The binder covers a largely helical, hydrophobic surface of a flavoprotein from Nocardioides anomalus, where aromatic, leucine and methionine side chains lie among a few polar groups.

Target sequence: MRTRRHSLALLALPDDGLTRRLYALLFEPYPGVRRLFAADVRPQAAMLRTAMQATLEHLGDRDWLSTALGALGAQHAAWGVTEPMYDAFEECMLAAMCELTGEGWTPALAEDWSATFGDVRDLMLAGAARVPPGDGPRA

Starting binder, with three helices: DKKRLIKILKELIEEYGKISEFIKENLENILKEVEKAPEGDEDFEEAAIFAIALIVSAYKFANQ

Co-folded model of the target and the binder:
Amino acid sequence: MRTRRHSLALLALPDDGLTRRLYALLFEPYPGVRRLFAADVRPQAAMLRTAMQATLEHLGDRDWLSTALGALGAQHAAWGVTEPMYDAFEECMLAAMCELTGEGWTPALAEDWSATFGDVRDLMLAGAARVPPGDGPRA
Amino acid sequence: DKKRLIKILKELIEEYGKISEFIKENLENILKEVEKAPEGDEDFEEAAIFAIALIVSAYKFANQ
């Protein structure tokens, strides 16, 4: 049985390949912002990989995930991140993982990752819902 | 809108500049692009929010 940890290890072969492709897809419509990520993104790739590994390591520890992701979600809401932006991130992330994995990317693996990203999204949005409305960059 | 986003960026630069030169530099670059953008460019402002979130949240989650 394939696991998401095995998939993540395979995608780590280029140090920043996943992150570089994710950013290329995510910021394709925003060339001013995209230029900010055209250079070396190895530090960002390391941080993203560590965050994904921590999520996978704690899939059986709901209290840990809820606390960590809830706090992160509250911060995102304060910056103005909205629910559709989580959907855009997941779409680009799955596309990047598919491209880099190639033949090893099966429908079952895609469903497993989509479920994981959905759980992350839901926990972050639950934390965002507890933020008082006065902290965000909203109109 | 643009003014609120500039305020958020300046606050984050102050907070994270003490901890990470990498995060500080990335946020300062975003701030420069935001300051150059036309007022009311909501698509660009959304992209800037994405960029902030990607930089800061990966750092915070990786270092928790």

All structures and outcomes here are computed, not measured.

## Candidate 1

Does affinity go up or down with asparagine in place of Phe22 and lysine in place of Asn29? In binder helix 2, Phe22 touches target Pro43, Gln44 and Met47, and Asn29 touches Leu36.

Prediction: Up, and this becomes the working design. Lys29 keeps the Leu36 contact, while Asn22 has no stable partner. Binder Phe50, Leu54 and Ala58 gain contacts, so helix 3 may sit better.

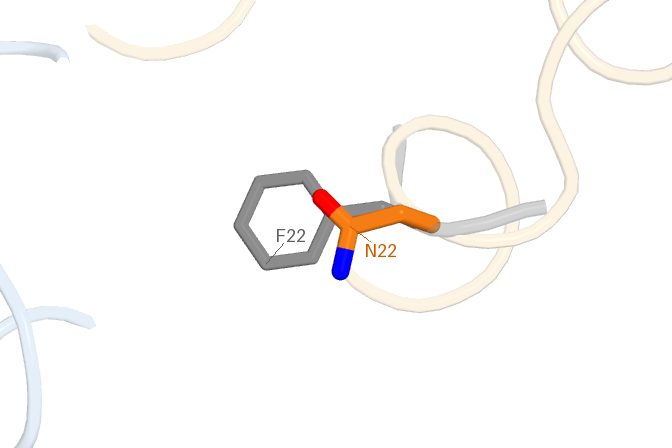
Asparagine replacing Phe22, with no target residue near enough to draw; close-ups show old side chains gray, new ones orange and target residues blue. Here and below, any dashes link polar atoms that lie close in one sampled model; the text follows the consensus of the predictions, so the two can differ.

## Candidate 2

Would aspartate in place of Glu11, methionine in place of Phe44, threonine in place of Ile49 and glutamine in place of Lys60 give a better binder? Glu11 lacks stable contacts; Phe44 meets target Tyr30 and Val33; Ile49 meets Gly80, Val81 and Met85; Lys60 hydrogen-bonds to Gln75.

Prediction: Yes, and all four are kept. Thr49 and Gln60 retain their partners, Met44 only grazes its own, and binder Ile52 regains target Trp79. No single change can be credited.

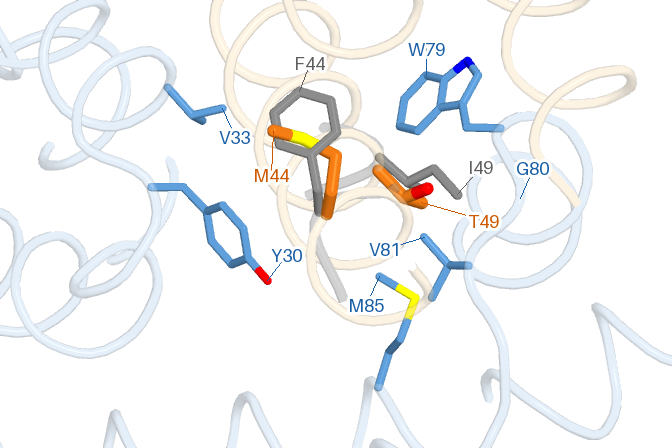
Threonine replacing Ile49 and methionine replacing Phe44, near target Tyr30, Val33, Val81 and Met85.

## Candidate 3

Do arginine in place of Met44 and valine in place of Leu54 strengthen binding? In helix 3, Met44 grazes target Tyr30 and Val33, while Leu54 meets Tyr23, Phe27 and Phe37.

Prediction: No, binding gets far weaker. The binder docks differently, with Arg44 brushing target Gln75 and Val54 against Met85, Tyr86 and Phe89. Valine may fill leucine's aromatic pocket poorly.

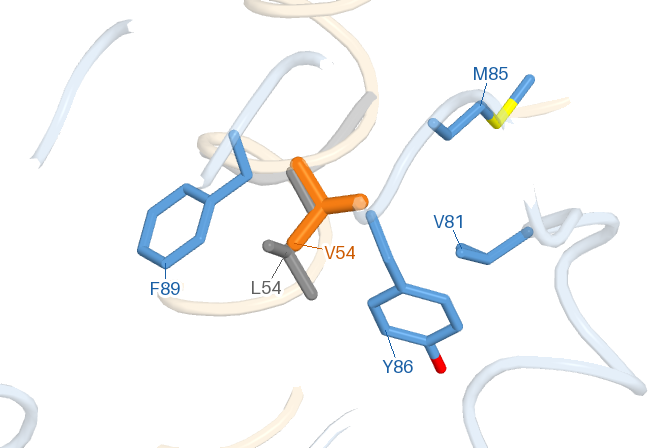
Valine replacing Leu54, near target Met85, Tyr86 and Phe89.

## Candidate 4

With valine in place of Ile8 and tyrosine in place of Leu54, how does binding compare with the working design? Ile8, in helix 1, rests on target Trp79; Leu54 occupies its aromatic pocket.

Prediction: It is worse. The binder shifts, putting Val8 on target Phe37 and Tyr54 against His76, Val81, Tyr86 and Phe89, and losing the Gln75 hydrogen bond. Position 54 may need leucine's shape, though neither replacement is tested alone.

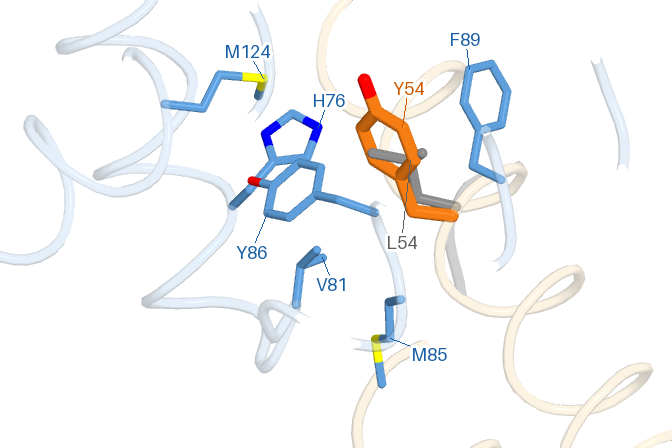
Tyrosine replacing Leu54, near target His76, Val81, Tyr86 and Phe89.

## Candidate 5

Does binding get worse or better with leucine in place of Glu33 and tryptophan in place of Asp43? These acidic residues touch target Gly32 and Tyr30, respectively.

Prediction: Far worse, most likely. The binder cannot be placed reliably, so contacts offer no explanation.

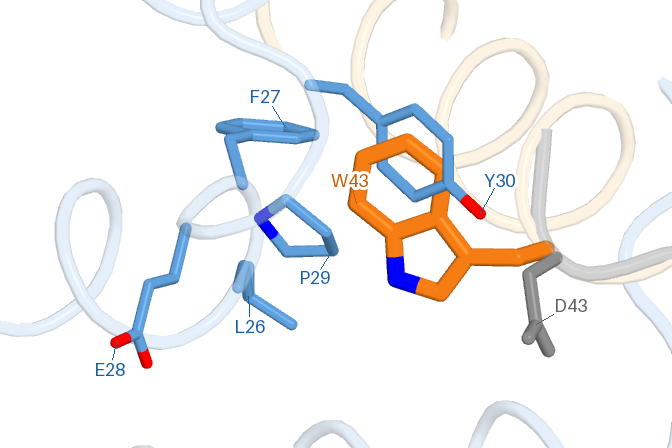
Tryptophan replacing Asp43, overlaid on the working design near target Pro29 and Tyr30.

## Candidate 6

Does asparagine in place of Ile8, which lies against target Trp79, hurt binding?

Prediction: Yes, binding suffers. Asn8 only skims target Ala78 and Trp79. This lone change suggests that a polar amide covers the tryptophan ring less well than a hydrophobic side chain.

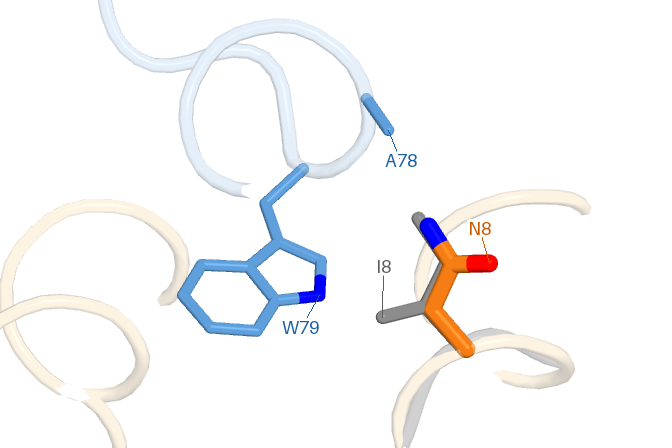
Asparagine replacing Ile8, near target Ala78 and Trp79.

## Candidate 7

Do methionine in place of Leu12 and arginine in place of Gln60 push affinity up or down? Leu12 touches target Trp79, and Gln60 hydrogen-bonds to Gln75.

Prediction: Down. In a different binding arrangement, Met12 meets target Phe27 and Val33, while Arg60 bonds to the Leu25 backbone and forms a salt bridge with Glu28. These apparently fail to compensate for the original contacts.

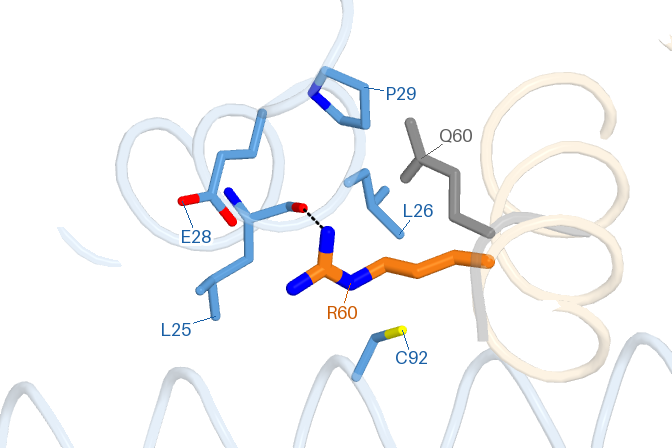
Arginine replacing Gln60, near target Leu25, Leu26 and Glu28.

## Candidate 8

Would ordering phenylalanine in place of Ile30 and glutamate in place of Met44 give a better binder? Ile30 touches target Leu36; Met44 brushes Tyr30 and Val33.

Prediction: No, a far worse one. No dependable complex emerges, so crowding at position 30 or charge beside hydrophobic Val33 are only guesses.

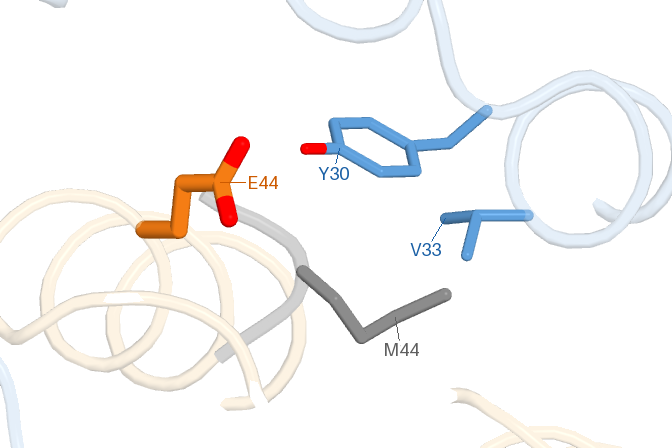
Glutamate replacing Met44, overlaid on the working design near target Tyr30 and Val33.

## Candidate 9

Do glutamate in place of Ile19 and leucine in place of Ile23 strengthen binding? These residues, in helices 1 and 2, have no lasting target contact.

Prediction: Yes, binding strengthens, and both carry forward. Neither new residue engages the target, leaving the gain unexplained by contacts.

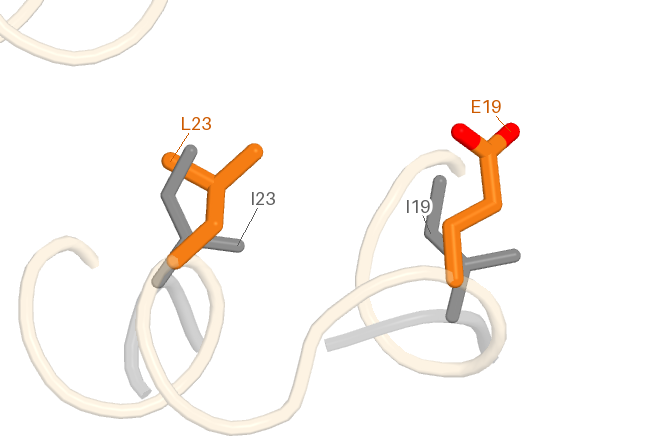
Glutamate replacing Ile19 and leucine replacing Ile23, with no target residue near enough to draw.

## Candidate 10

With serine in place of Lys29 and arginine in place of Gln60, how does the binder compare? Lys29 touches target Leu36, and Gln60 now just reaches Gln75.

Prediction: It binds worse than the working design. Yet Ser29 retains target Leu36, and Arg60 hydrogen-bonds to Gln75 and touches Trp79. The contacts give no clear cause, though lysine's length may matter.

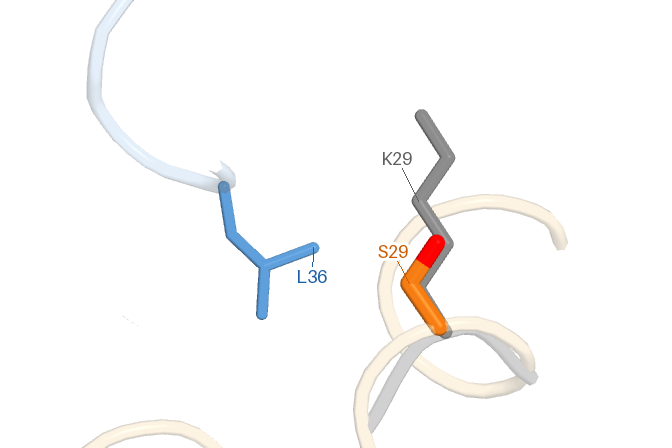
Serine replacing Lys29, near target Leu36.

## Candidate 11

Is binding worse or better with histidine in place of Ala47? This helix 3 alanine lightly contacts target Val33.

Prediction: Far worse, most likely. The binder's placement becomes uncertain. A ring probably needs more room than this site offers.

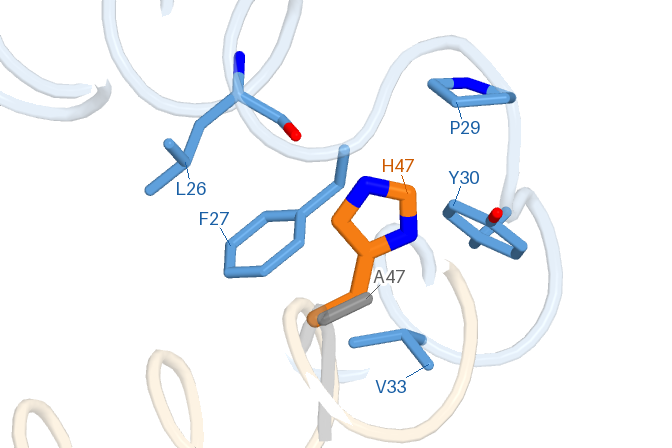
Histidine replacing Ala47, overlaid on the working design near target Leu26, Tyr30 and Val33.

## Candidate 12

Before it is ordered, does lysine in place of Glu15 hurt binding? Glu15, in helix 1, has no regular target partner.

Prediction: No, it helps, and it joins the working design. Lys15 also lacks a partner, although binder Gln64 picks up target Trp64. The charge reversal may act indirectly.

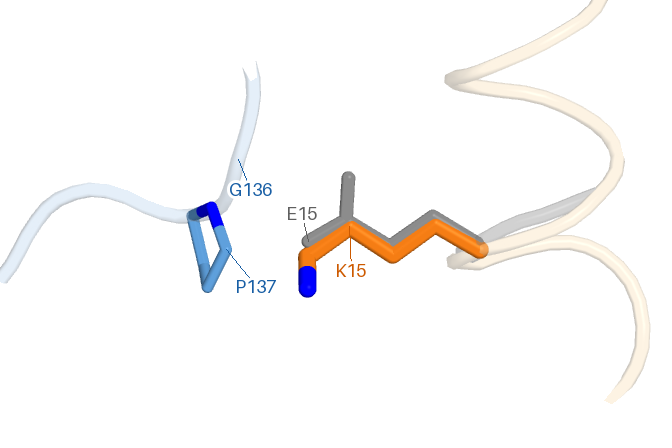
Lysine replacing Glu15, near target Gly136 and Pro137.

## Candidate 13

Does affinity rise or fall with asparagine in place of Lys29 and isoleucine in place of Thr49? Lys29 now touches target Leu36 and Phe37; Thr49 meets Gly80, Val81 and Met85.

Prediction: It falls sharply. With these starting residues restored, the binder shifts and its Arg4 loses a hydrogen bond to the target Ala78 backbone. Ile49 keeps the same partners but Asn29 misses Phe37, suggesting, without isolating, a role for lysine's reach.

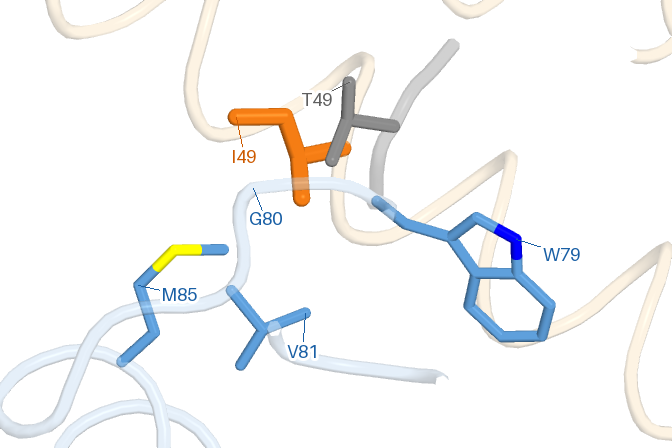
Isoleucine replacing Thr49, near target Gly80, Val81 and Met85.

## Candidate 14

Would serine in place of Asp1 and isoleucine in place of Leu5 make a better binder? Neither N-terminal residue consistently touches the target.

Prediction: Yes, a better binder, and both are kept. Neither gains a target partner. Binder Ile30 regains target Leu36, perhaps through a subtle adjustment of the helices.

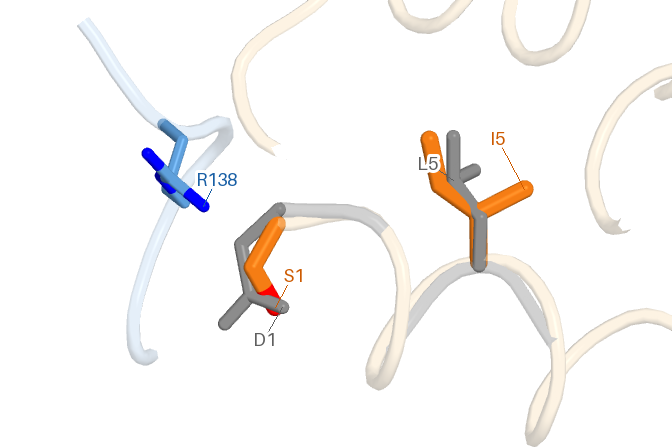
Serine replacing Asp1 and isoleucine replacing Leu5, near target Arg138.

## Candidate 15

Do aspartate in place of Ser1 and leucine in place of Phe50 strengthen binding? Ser1 lacks stable contacts, while Phe50, in helix 3, nestles among target Leu26, Tyr30, Val33, Met85 and Ala88.

Prediction: No, binding gets much weaker. The binder shifts, and Leu50 meets target Leu26, Phe27 and Met85. Leucine probably underfills this pocket, though restoring Asp1 may contribute.

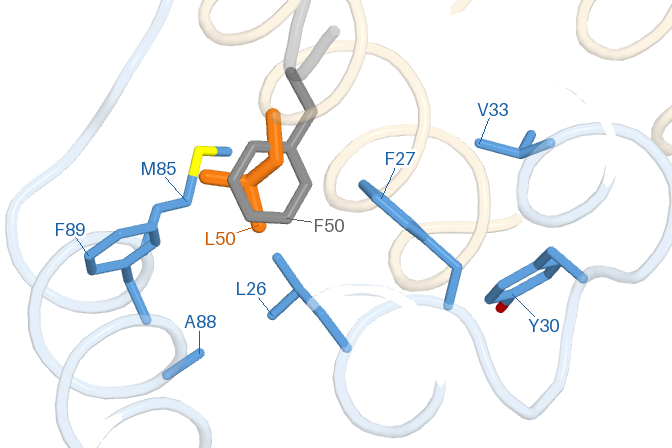
Leucine replacing Phe50, near target Leu26, Tyr30, Val33, Met85 and Ala88.

## Candidate 16

With glutamate in place of Ala51 and leucine in place of Phe61, how does binding compare with the working design? In helix 3, Ala51 touches target Leu36, and Phe61 meets target Ala51, Trp64, Ala68, Leu69 and Leu72.

Prediction: It is far worse. Glu51 hydrogen-bonds to target Tyr23 and touches Phe37, while Leu61 loses Trp64 and Ala68. Burying a charge, removing the ring, or both may be responsible.

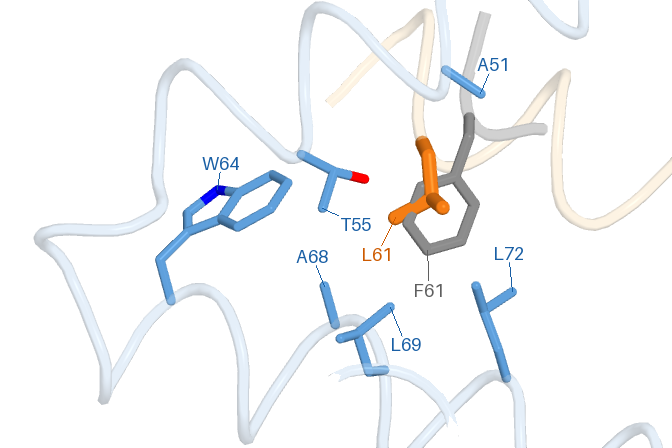
Leucine replacing Phe61, near target Trp64, Ala68, Leu69 and Leu72.

## What this target wants

Candidate 14 is the best overall, predicted to bind far better than the start: SKKRIIKILKDLIEKYGKESENLKENLEKILKEVEKAPEGDEDMEEAATFAIALIVSAYQFANQ

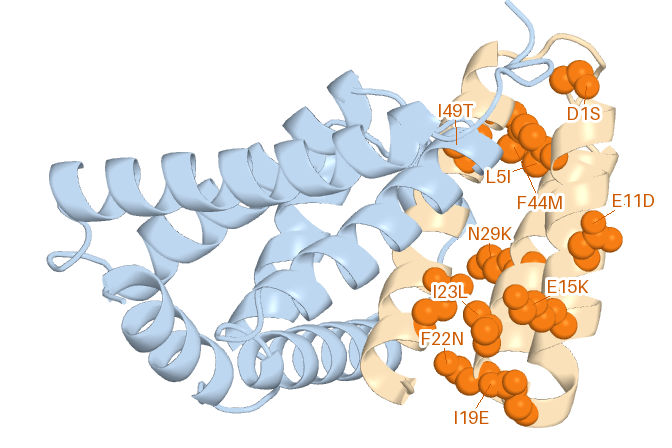
The final complex, with the target pale blue, the binder pale orange and side chains that differ from the start as orange spheres.

The predictions favor a hydrophobic face on binder helix 3: aromatic Phe50 between target Tyr30 and Met85, Leu54 against Leu26, Phe37 and Phe89, and aromatic Phe61 beside Trp64. Small alanines appear to suit binder positions 47 and 51. From helix 1, hydrophobic Ile8 and Leu12 cover target Trp79.

Around this core, the favored design has a long Lys29 reaching target Leu36 and Phe37, and a small Thr49 beside Val81. Hydrogen bonds run from binder Arg4 to the target backbone at Ala78 and Trp79, from Ser57 to target His76, and from Gln60 to target Gln75. Lys15 is favored even without direct contact.

Single changes argue against a polar amide at binder position 8 and bulk at 47. Less certainly, paired changes argue against shrinking Phe50 or Phe61, resizing Leu54, shortening Lys29, or placing charge at 44 or 51 or arginine at 60.